Substitutions in a nanobody directed at a bacterial SCP2 domain

A protein surface that mixes exposed hydrophobic side chains with polar loops poses an awkward chemical problem. A binder has to cover the greasy parts while replacing the hydrogen bonds that the polar parts made with water. The site here, on a bacterial SCP2 domain-containing protein, was of this kind: strands bearing phenylalanine, leucine and isoleucine, bordered by loops rich in asparagine, aspartate and lysine. The structures and binding effects described below came from computation, so they are plausible estimates and were never measured.

Target sequence: MKFSFLLYALKIKIQKAAKKSAEFKEHLKEKNFTLVIKTADGKRGRFFTFLNGDVISKKGDDTNANVSLIWKDADSAFKIMASGNNEETMKALQNGILKLEGDAQLALWFTGTIKMMMKA

Starting nanobody, 118 residues: EVQLVESGGGLVQPGGSLRLSCAASDYTSSIRTTGWYRQAPGKGREFVAAITSGGIPLYADSVKGRFTISRDNSKNTVYLQMNSLRAEDTAVYYCAAILRVNPNKPYWGQGTQVTVSS

Predicted structure:
Amino acid sequence: MKFSFLLYALKIKIQKAAKKSAEFKEHLKEKNFTLVIKTADGKRGRFFTFLNGDVISKKGDDTNANVSLIWKDADSAFKIMASGNNEETMKALQNGILKLEGDAQLALWFTGTIKMMMKA
Amino acid sequence: EVQLVESGGGLVQPGGSLRLSCAASDYTSSIRTTGWYRQAPGKGREFVAAITSGGIPLYADSVKGRFTISRDNSKNTVYLQMNSLRAEDTAVYYCAAILRVNPNKPYWGQGTQVTVSS
Repeated sequence: MKFSFLLYALKIKIQKAAKKSAEFKEHLKEKNFTLVIKTADGKRGRFFTFLNGDVISKKGDDTNANVSLIWKDADSAFKIMASGNNEETMKALQNGILKLEGDAQLALWFTGTIKMMMKA
Repeated sequence: EVQLVESGGGLVQPGGSLRLSCAASDYTSSIRTTGWYRQAPGKGREFVAAITSGGIPLYADSVKGRFTISRDNSKNTVYLQMNSLRAEDTAVYYCAAILRVNPNKPYWGQGTQVTVSS
């Protein structure tokens, strides 16, 4: 519940930032791909498709996404993602709480994009 | 090398319907997402609809309930069924695709003109 709401809020924040800042909109045009953030049990997730500076997103999985961020469970995902703490995210990768499948460079771009968006 | 070919544009009266097609001419690259954009004179390209490789449709608010996107994987073709057309839908419609192997830029078709005029 909290995890799904955070993912929805992330979609809204990215869309709003793109409307307010031409610079951010142009940054979004750099990559065209689909990223999924989901739980390992497949019960919760959201995909984000970046296309021509737009972010298009829907609840659910896209098994053909270019990159997937797969959390062991929703509670761990929410705690770590809400913290914004890069060290906790790296620990989650190291201990298997978070798995990355697919193009790691796109995952890094996504993380940098979120940081850029939050810098207001 | 992937080429996208749009077809199905034309002149139609308000309230009418058209079906656009976007065919890929070289299928050796997997298409992950196909979308439609449109560009009216003097404006930038505007998102219309997209369909994921898993078949999940996505729509801009301005076209929800009137347009339906679908895909025929056996023909590598994505369709945009446009119903209840309005004058403000007049634009050049472009197909865009995100490929499995080259995510940096979408591939664009040449465009097909849709004109809604009474």

Residues are numbered sequentially along each chain, without an antibody numbering scheme. In the starting model, the binder's CDR1 loop met the target loop around N64, CDR2 lay against target F47 and K58, and CDR3 reached target K31, N32 and L51. The binder's framework also took part, with Y37 against target L51, N52 and D54, F47 against target I56, and W108 against target N52. Each variant was made from the best design so far, the incumbent, and compared with it.

Variant 1. G54D in CDR2 was combined with P106F in CDR3. Binder G54 had no consistent contact with the target, while P106 rested against target N32 and L51. Computed binding went down, and the starting design remained the incumbent. The variant could not be placed on the target with confidence, so there were no new contacts to interpret. Either the loss of a flexible glycine or the arrival of a bulky ring could have been responsible.

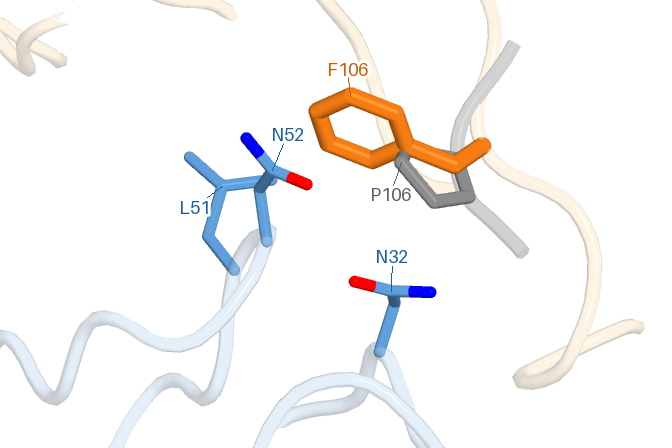
P106F beside target N32, L51 and N52, with the old side chain in gray, the new one in orange and target residues in blue. Throughout, dashed lines are the polar contacts of just the one model drawn; the text counts only contacts that most of the models share.

Variant 2. P106H alone replaced the same proline, beside target N32 and L51, with a polar aromatic residue. This was predicted to be damaging and was dropped. Again no reliable binding arrangement emerged. Together with variant 1, this suggested that there was too little room for an aromatic ring here, although no trustworthy structure showed a clash.

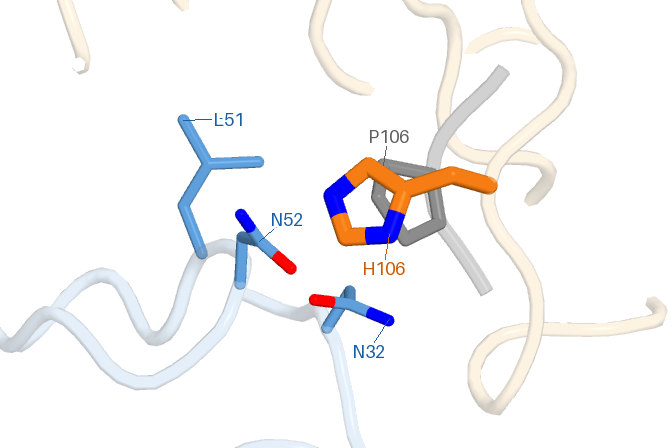
P106H with target N32, L51 and N52.

Variant 3. P106V put a small, branched hydrocarbon where the proline had touched target N32 and L51. Computed binding went up, making this variant the incumbent. Valine kept those contacts and added target N52, although some packing by binder T52, I56 and I98 disappeared. A compact nonpolar side chain probably suited the space against the target's leucine better than the larger rings had. Since valine helped, the proline's rigidity was apparently dispensable.

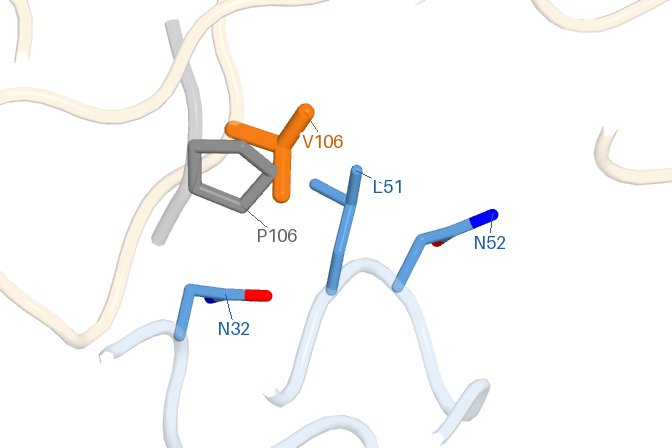
P106V with target N32, L51 and N52.

Variant 4. R32Q altered a CDR1 arginine that hydrogen-bonded to the backbone of target N64 and both bonded to and lay against target N66. The substitution was predicted to be strongly advantageous and was carried forward. Glutamine retained the N64 backbone bond and formed hydrogen bonds with target T34 and D62. Elsewhere, binder R100 gained a bond to the N64 backbone, and binder T52 and I98 recovered their packing on target F47 and F33. A shorter, neutral amide, able to both donate and accept hydrogen bonds, probably matched this polar patch better than arginine.

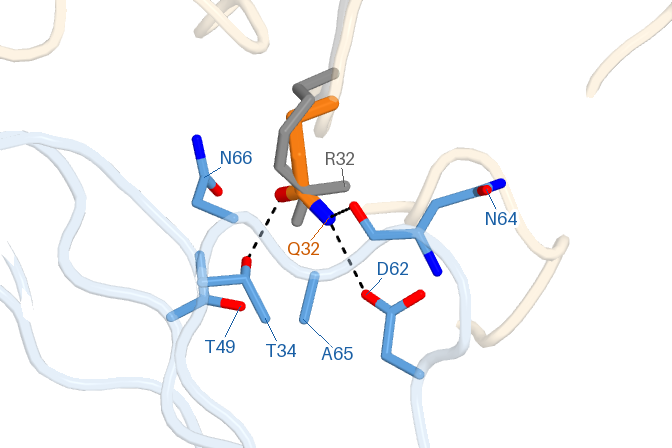
R32Q among target T34, D62, N64 and N66.

Variant 5. N104T changed the CDR3 asparagine that hydrogen-bonded to target K31. Computed binding fell, so asparagine stayed. Threonine made a backbone hydrogen bond with target N32 but none with K31, and the neighboring binder P103 lost its K31 packing and part of its bonding to N32. Branching close to the backbone may have unsettled this stretch of the loop.

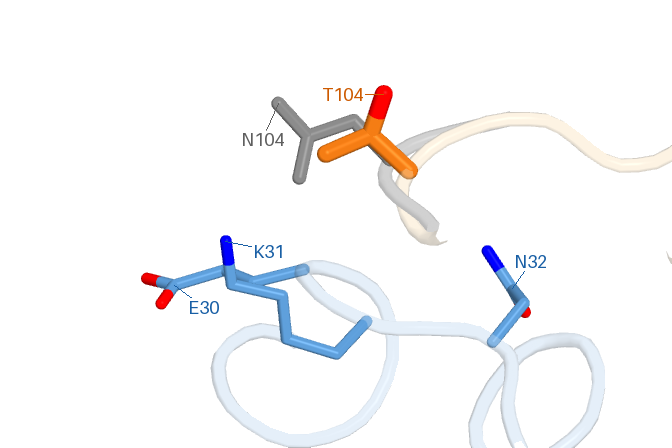
N104T near target E30, K31 and N32.

Variant 6. L58W in CDR2 was paired with I98R in CDR3. Binder L58 had lain against target F47, I56 and K58, and binder I98 against target N32 and F33. The pair was predicted to be damaging and was not kept. Tryptophan lost target F47. Arginine preserved the isoleucine's contacts, added target L51 and hydrogen-bonded to target T34 and N66, while binder Q32 lost its bonds to T34 and the N64 backbone. The arginine may have competed with Q32, but this variant could not apportion the loss between the substitutions.

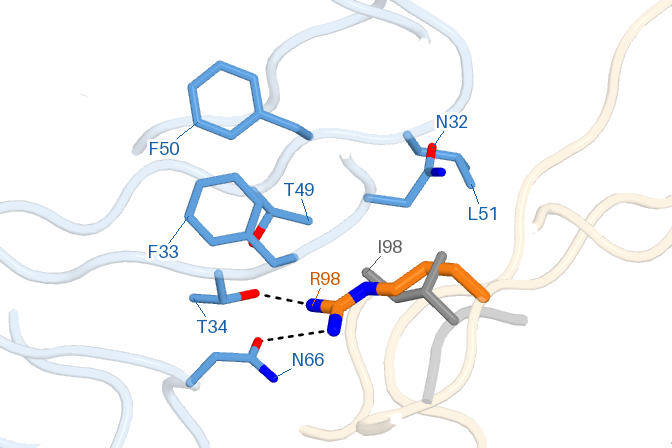
I98R with target N32, F33, T34, L51 and N66.

Variant 7. P57L replaced a CDR2 proline whose backbone hydrogen-bonded to target K58. It was predicted to be tolerated, with no clear gain, and the incumbent stood. Leucine made the same bond, while contacts elsewhere shifted in both directions. An interaction made through the main chain can survive a change of side chain, which probably explained the neutral result.

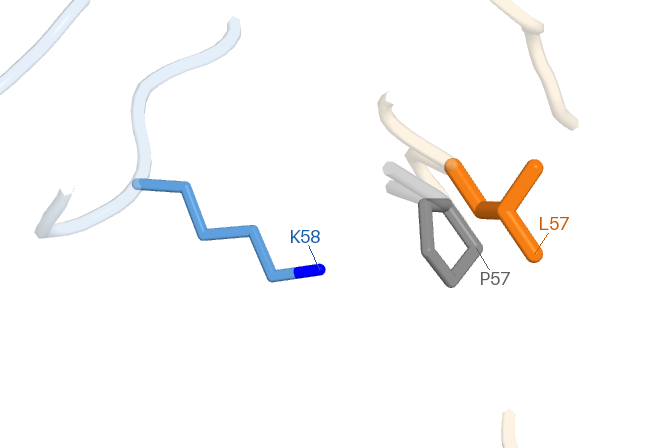
P57L beside target K58.

Variant 8. P103S changed a CDR3 proline that touched target K31 and L106 and used its backbone to hydrogen-bond with target N32. Computed binding was essentially unchanged, and proline was retained. Serine kept the N32 bonds and the L106 contact but lost K31. The packing against that lysine therefore seemed to contribute little on its own.

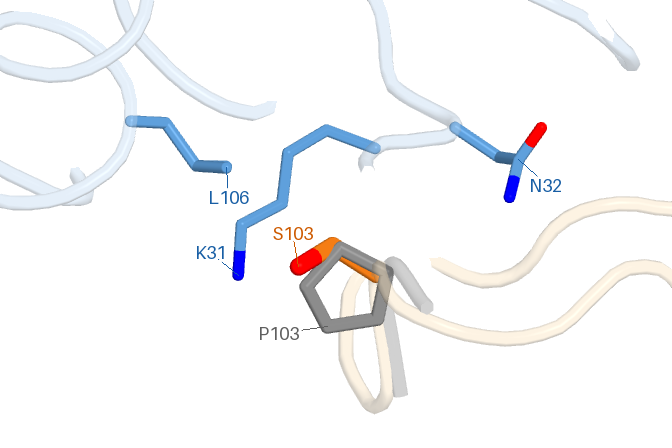
P103S with target K31, N32 and L106.

Variant 9. L99F enlarged a CDR3 residue that only grazed target N32 and N66. The model predicted that this would be tolerated without benefit, and it was not adopted. Phenylalanine made no persistent contact with the target. Extra hydrophobic surface presumably earned nothing because it had no partner to cover.

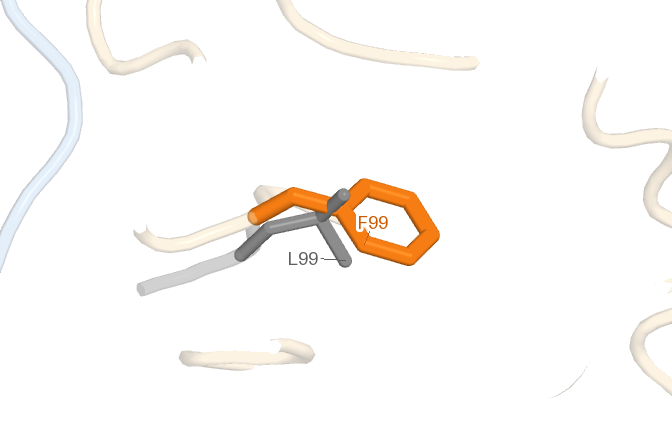
L99F, with no target residue close enough to be drawn.

Variant 10. N104D placed a negative charge where the binder's asparagine hydrogen-bonded to target K31. Computed binding held level, leaving the incumbent in place. Aspartate formed a salt bridge with K31 and, unlike threonine, preserved the shape of asparagine. Charge pairs at a protein surface often yield little, because both partners give up favorable interactions with water, and that may have applied here.

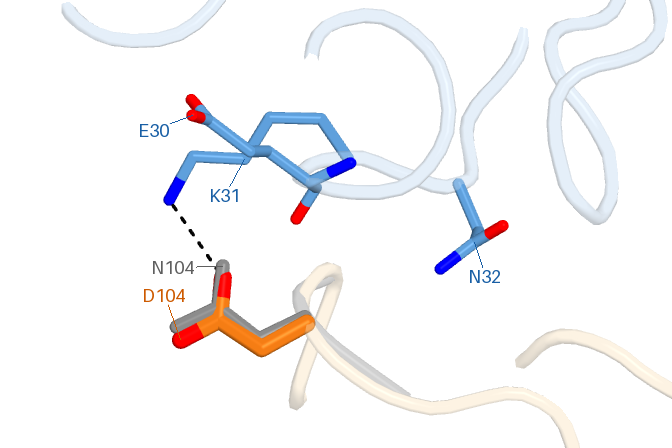
N104D near target E30, K31 and N32.

Variant 11. L58W was tested alone, replacing the leucine that packed against target F47, I56 and K58. Computed binding went down, and leucine was kept. As in variant 6, tryptophan touched target I56 and K58 but lost F47, and binder Q32 lost its bond to the target N64 backbone. The large, flat ring probably could not settle where leucine did. L58W could thus have accounted for the earlier loss, leaving the effect of I98R unresolved.

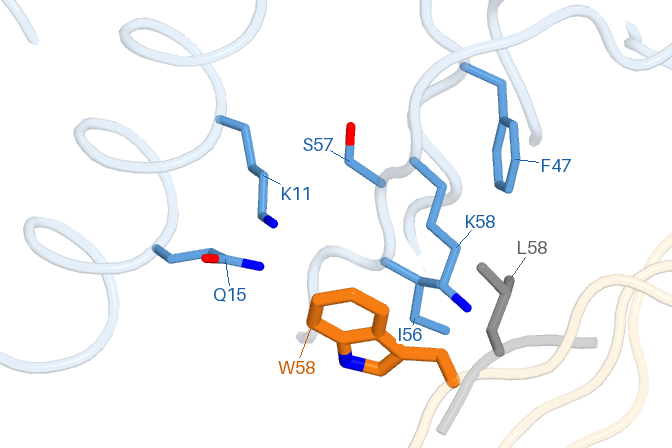
L58W with target F47, I56 and K58.

Variant 12. P103H introduced an imidazole ring in place of the proline that contacted target K31, N32 and L106. The prediction was that this would be damaging, and the variant was set aside. Histidine kept the N32 bonds and the L106 contact and lost K31, just as serine had, but binder N104 also lost its bond to K31. The larger side chain may have nudged the loop, though these small contact differences did not firmly explain the result.

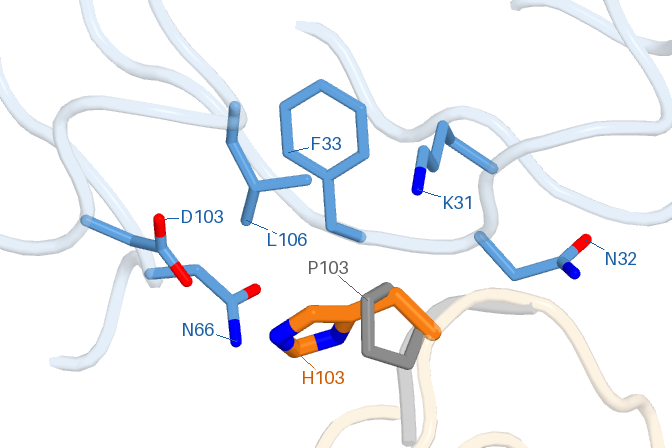
P103H with target K31, N32 and L106.

Variant 13. T33V in CDR1 was combined with I56L in CDR2. Binder T33 only brushed target T34 and T49, and binder I56 packed against target F47. Together the substitutions were predicted to be advantageous, and both entered the new incumbent. V33 packed against target T49, and L56 reached target D62 while keeping F47. Binder L58 also gained target T49, binder Q32 gained packing on target N66, and binder N104 switched from target K31 to the E30 backbone. Closer nonpolar packing over the strands was a plausible cause, but neither substitution could be credited separately.

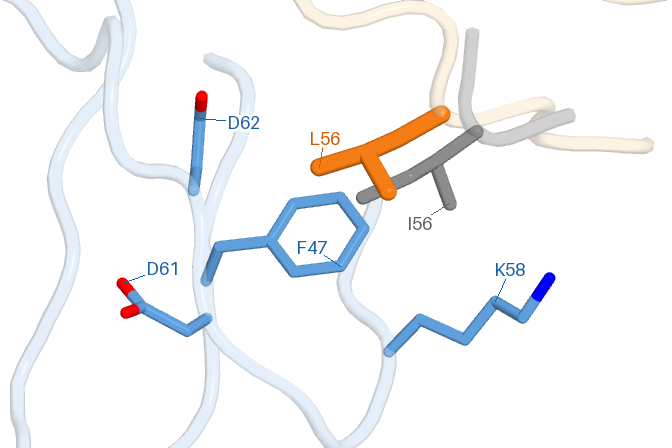
I56L with target F47, K58 and D62.

Variant 14. P57I returned to the proline whose backbone bonded to target K58. Computed binding dropped sharply, and the substitution was rejected. Isoleucine kept that bond, and binder N104 merely switched back from target E30 to K31, so the contacts did not explain the size of the loss. Isoleucine branches nearer the backbone than the tolerated leucine and may have strained CDR2. However, leucine had been tested before positions 33 and 56 changed, making the comparison imperfect.

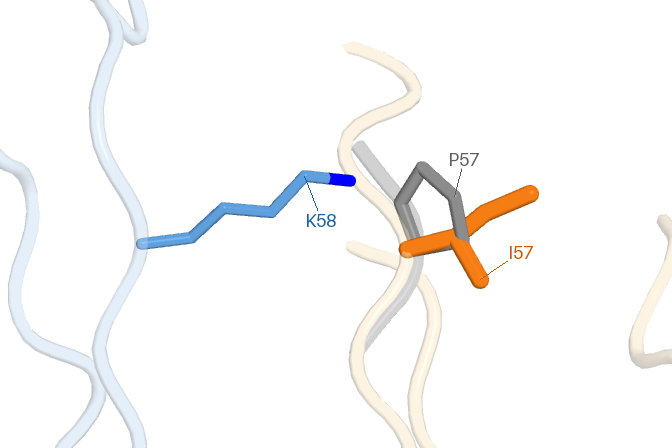
P57I beside target K58.

Variant 15. R100A shortened a CDR3 arginine that hydrogen-bonded to the backbones of target N64 and A65 and, through its own backbone, to target N66. This was predicted to be severely damaging, so arginine stayed. Alanine only skimmed N66, and binder L58 and V106 also lost some packing. The long arginine, a good donor to backbone carbonyls, had probably anchored CDR3 to this target loop.

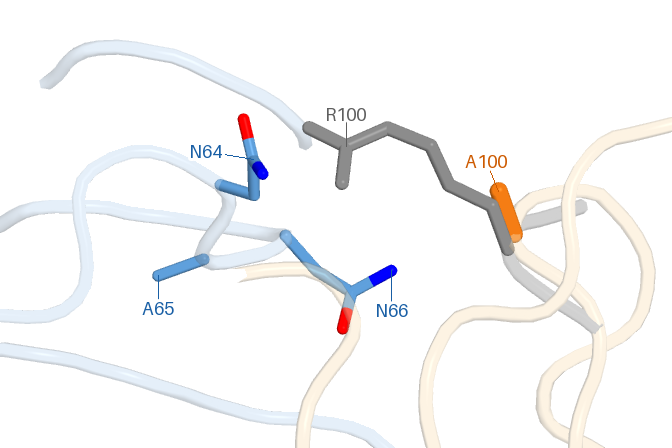
R100A with target N64, A65 and N66.

Variant 16. V33F enlarged the CDR1 valine that sat against target T49. Computed binding went down steeply, and valine was retained. Phenylalanine touched more of the target, covering N32, F33, T49 and L51, but the adjacent binder Q32 lost its bonds to target T34 and N64 and its packing on N66. The ring probably displaced the glutamine, gaining contact area at the expense of a well-matched polar network.

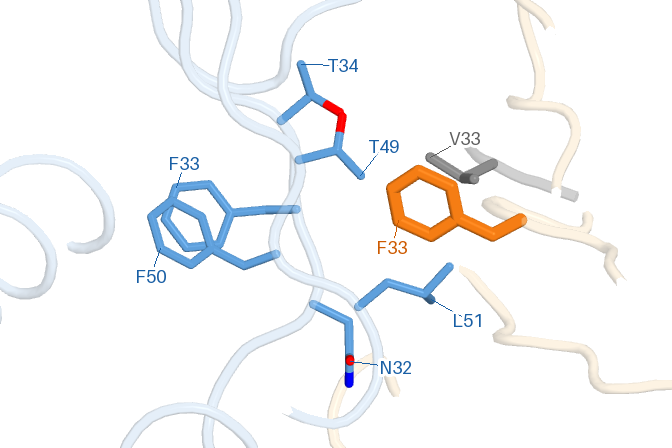
V33F with target N32, F33, T49 and L51.

Variant 17. L58Y in CDR2 was paired with K105L in CDR3. Binder L58 by then packed against target F47, T49, I56 and K58, whereas K105 scarcely reached target N32. The combination was predicted to be highly damaging and was discarded. Tyrosine hydrogen-bonded to target Q15 but lost F47 and T49, while L105 remained marginal. The resemblance to L58W pointed to a poor aromatic fit at position 58, although a cost from K105L could not be excluded.

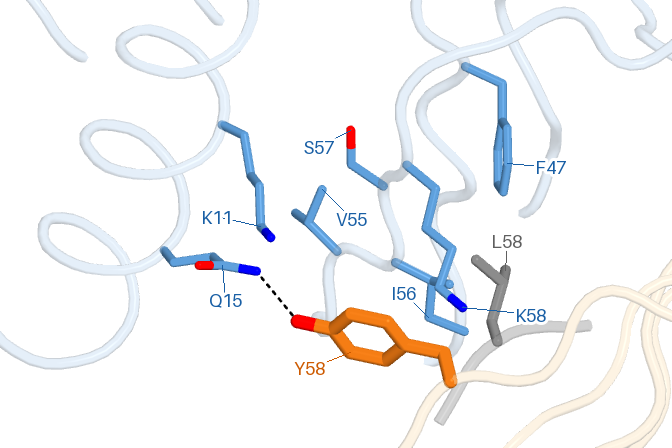
L58Y with target Q15, F47, I56 and K58.

Variant 18. Q32D changed the glutamine that hydrogen-bonded to target T34 and the N64 backbone and lay against target N66. Computed binding declined, and the incumbent was kept. Aspartate bonded only to N66, and binder V106 lost its packing on target N32 and L51. New bonds from binder T52 and S53 to target D62 and N64 evidently did not compensate. Aspartate is shorter than glutamine and its charged side chain cannot donate hydrogen bonds, which probably left it unable to bridge the same partners.

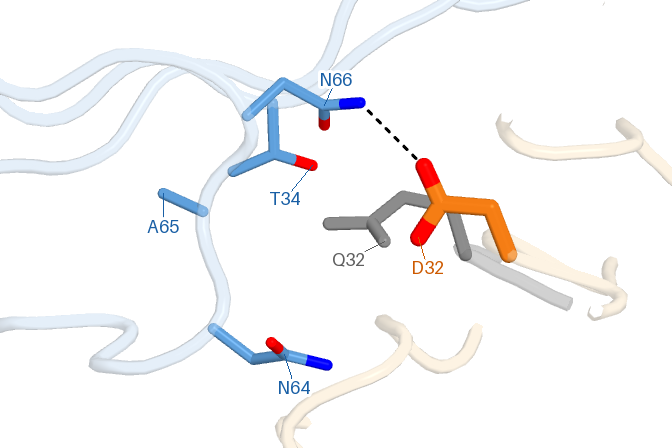
Q32D with target T34, N64 and N66.

The best design overall was variant 13, carrying R32Q, T33V, I56L and P106V. Its computed binding was far above that of the starting nanobody, and its interface was predicted with confidence.

Final sequence: EVQLVESGGGLVQPGGSLRLSCAASDYTSSIQVTGWYRQAPGKGREFVAAITSGGLPLYADSVKGRFTISRDNSKNTVYLQMNSLRAEDTAVYYCAAILRVNPNKVYWGQGTQVTVSS

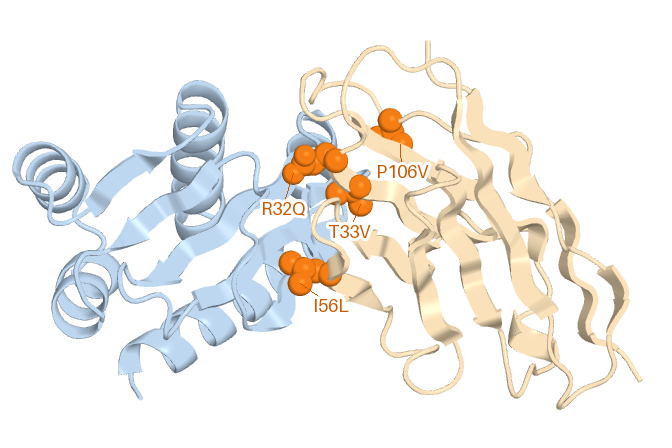
The whole final complex, with the target in pale blue, the binder in pale orange and the side chains that differ from the start as orange spheres.

Against this target, the predictions favored compact aliphatic side chains over the strands: binder V106 against target L51 and N52, L58 across target F47, T49 and I56, and, as a pair, V33 and L56 against target T49 and F47. Binder I98 and the framework residues Y37, F47 and W108 completed this surface, though none was tested individually. At the polar edge, the predictions favored a neutral amide at binder position 32, linking target T34 and N64, and a long hydrogen-bond donor at 100, reaching the backbone of target N64 and A65. Binder positions 57 and 103 bonded through their backbones and were well served by proline, while 104 accepted asparagine or aspartate.

The predictions disfavored aromatic rings at binder positions 33, 58, 103 and 106, isoleucine at 57, threonine at 104, aspartate at 32 and truncation of R100. Added contacts and a new salt bridge did not by themselves raise computed binding. The favored side chains fitted their own space while leaving the neighboring polar network largely intact.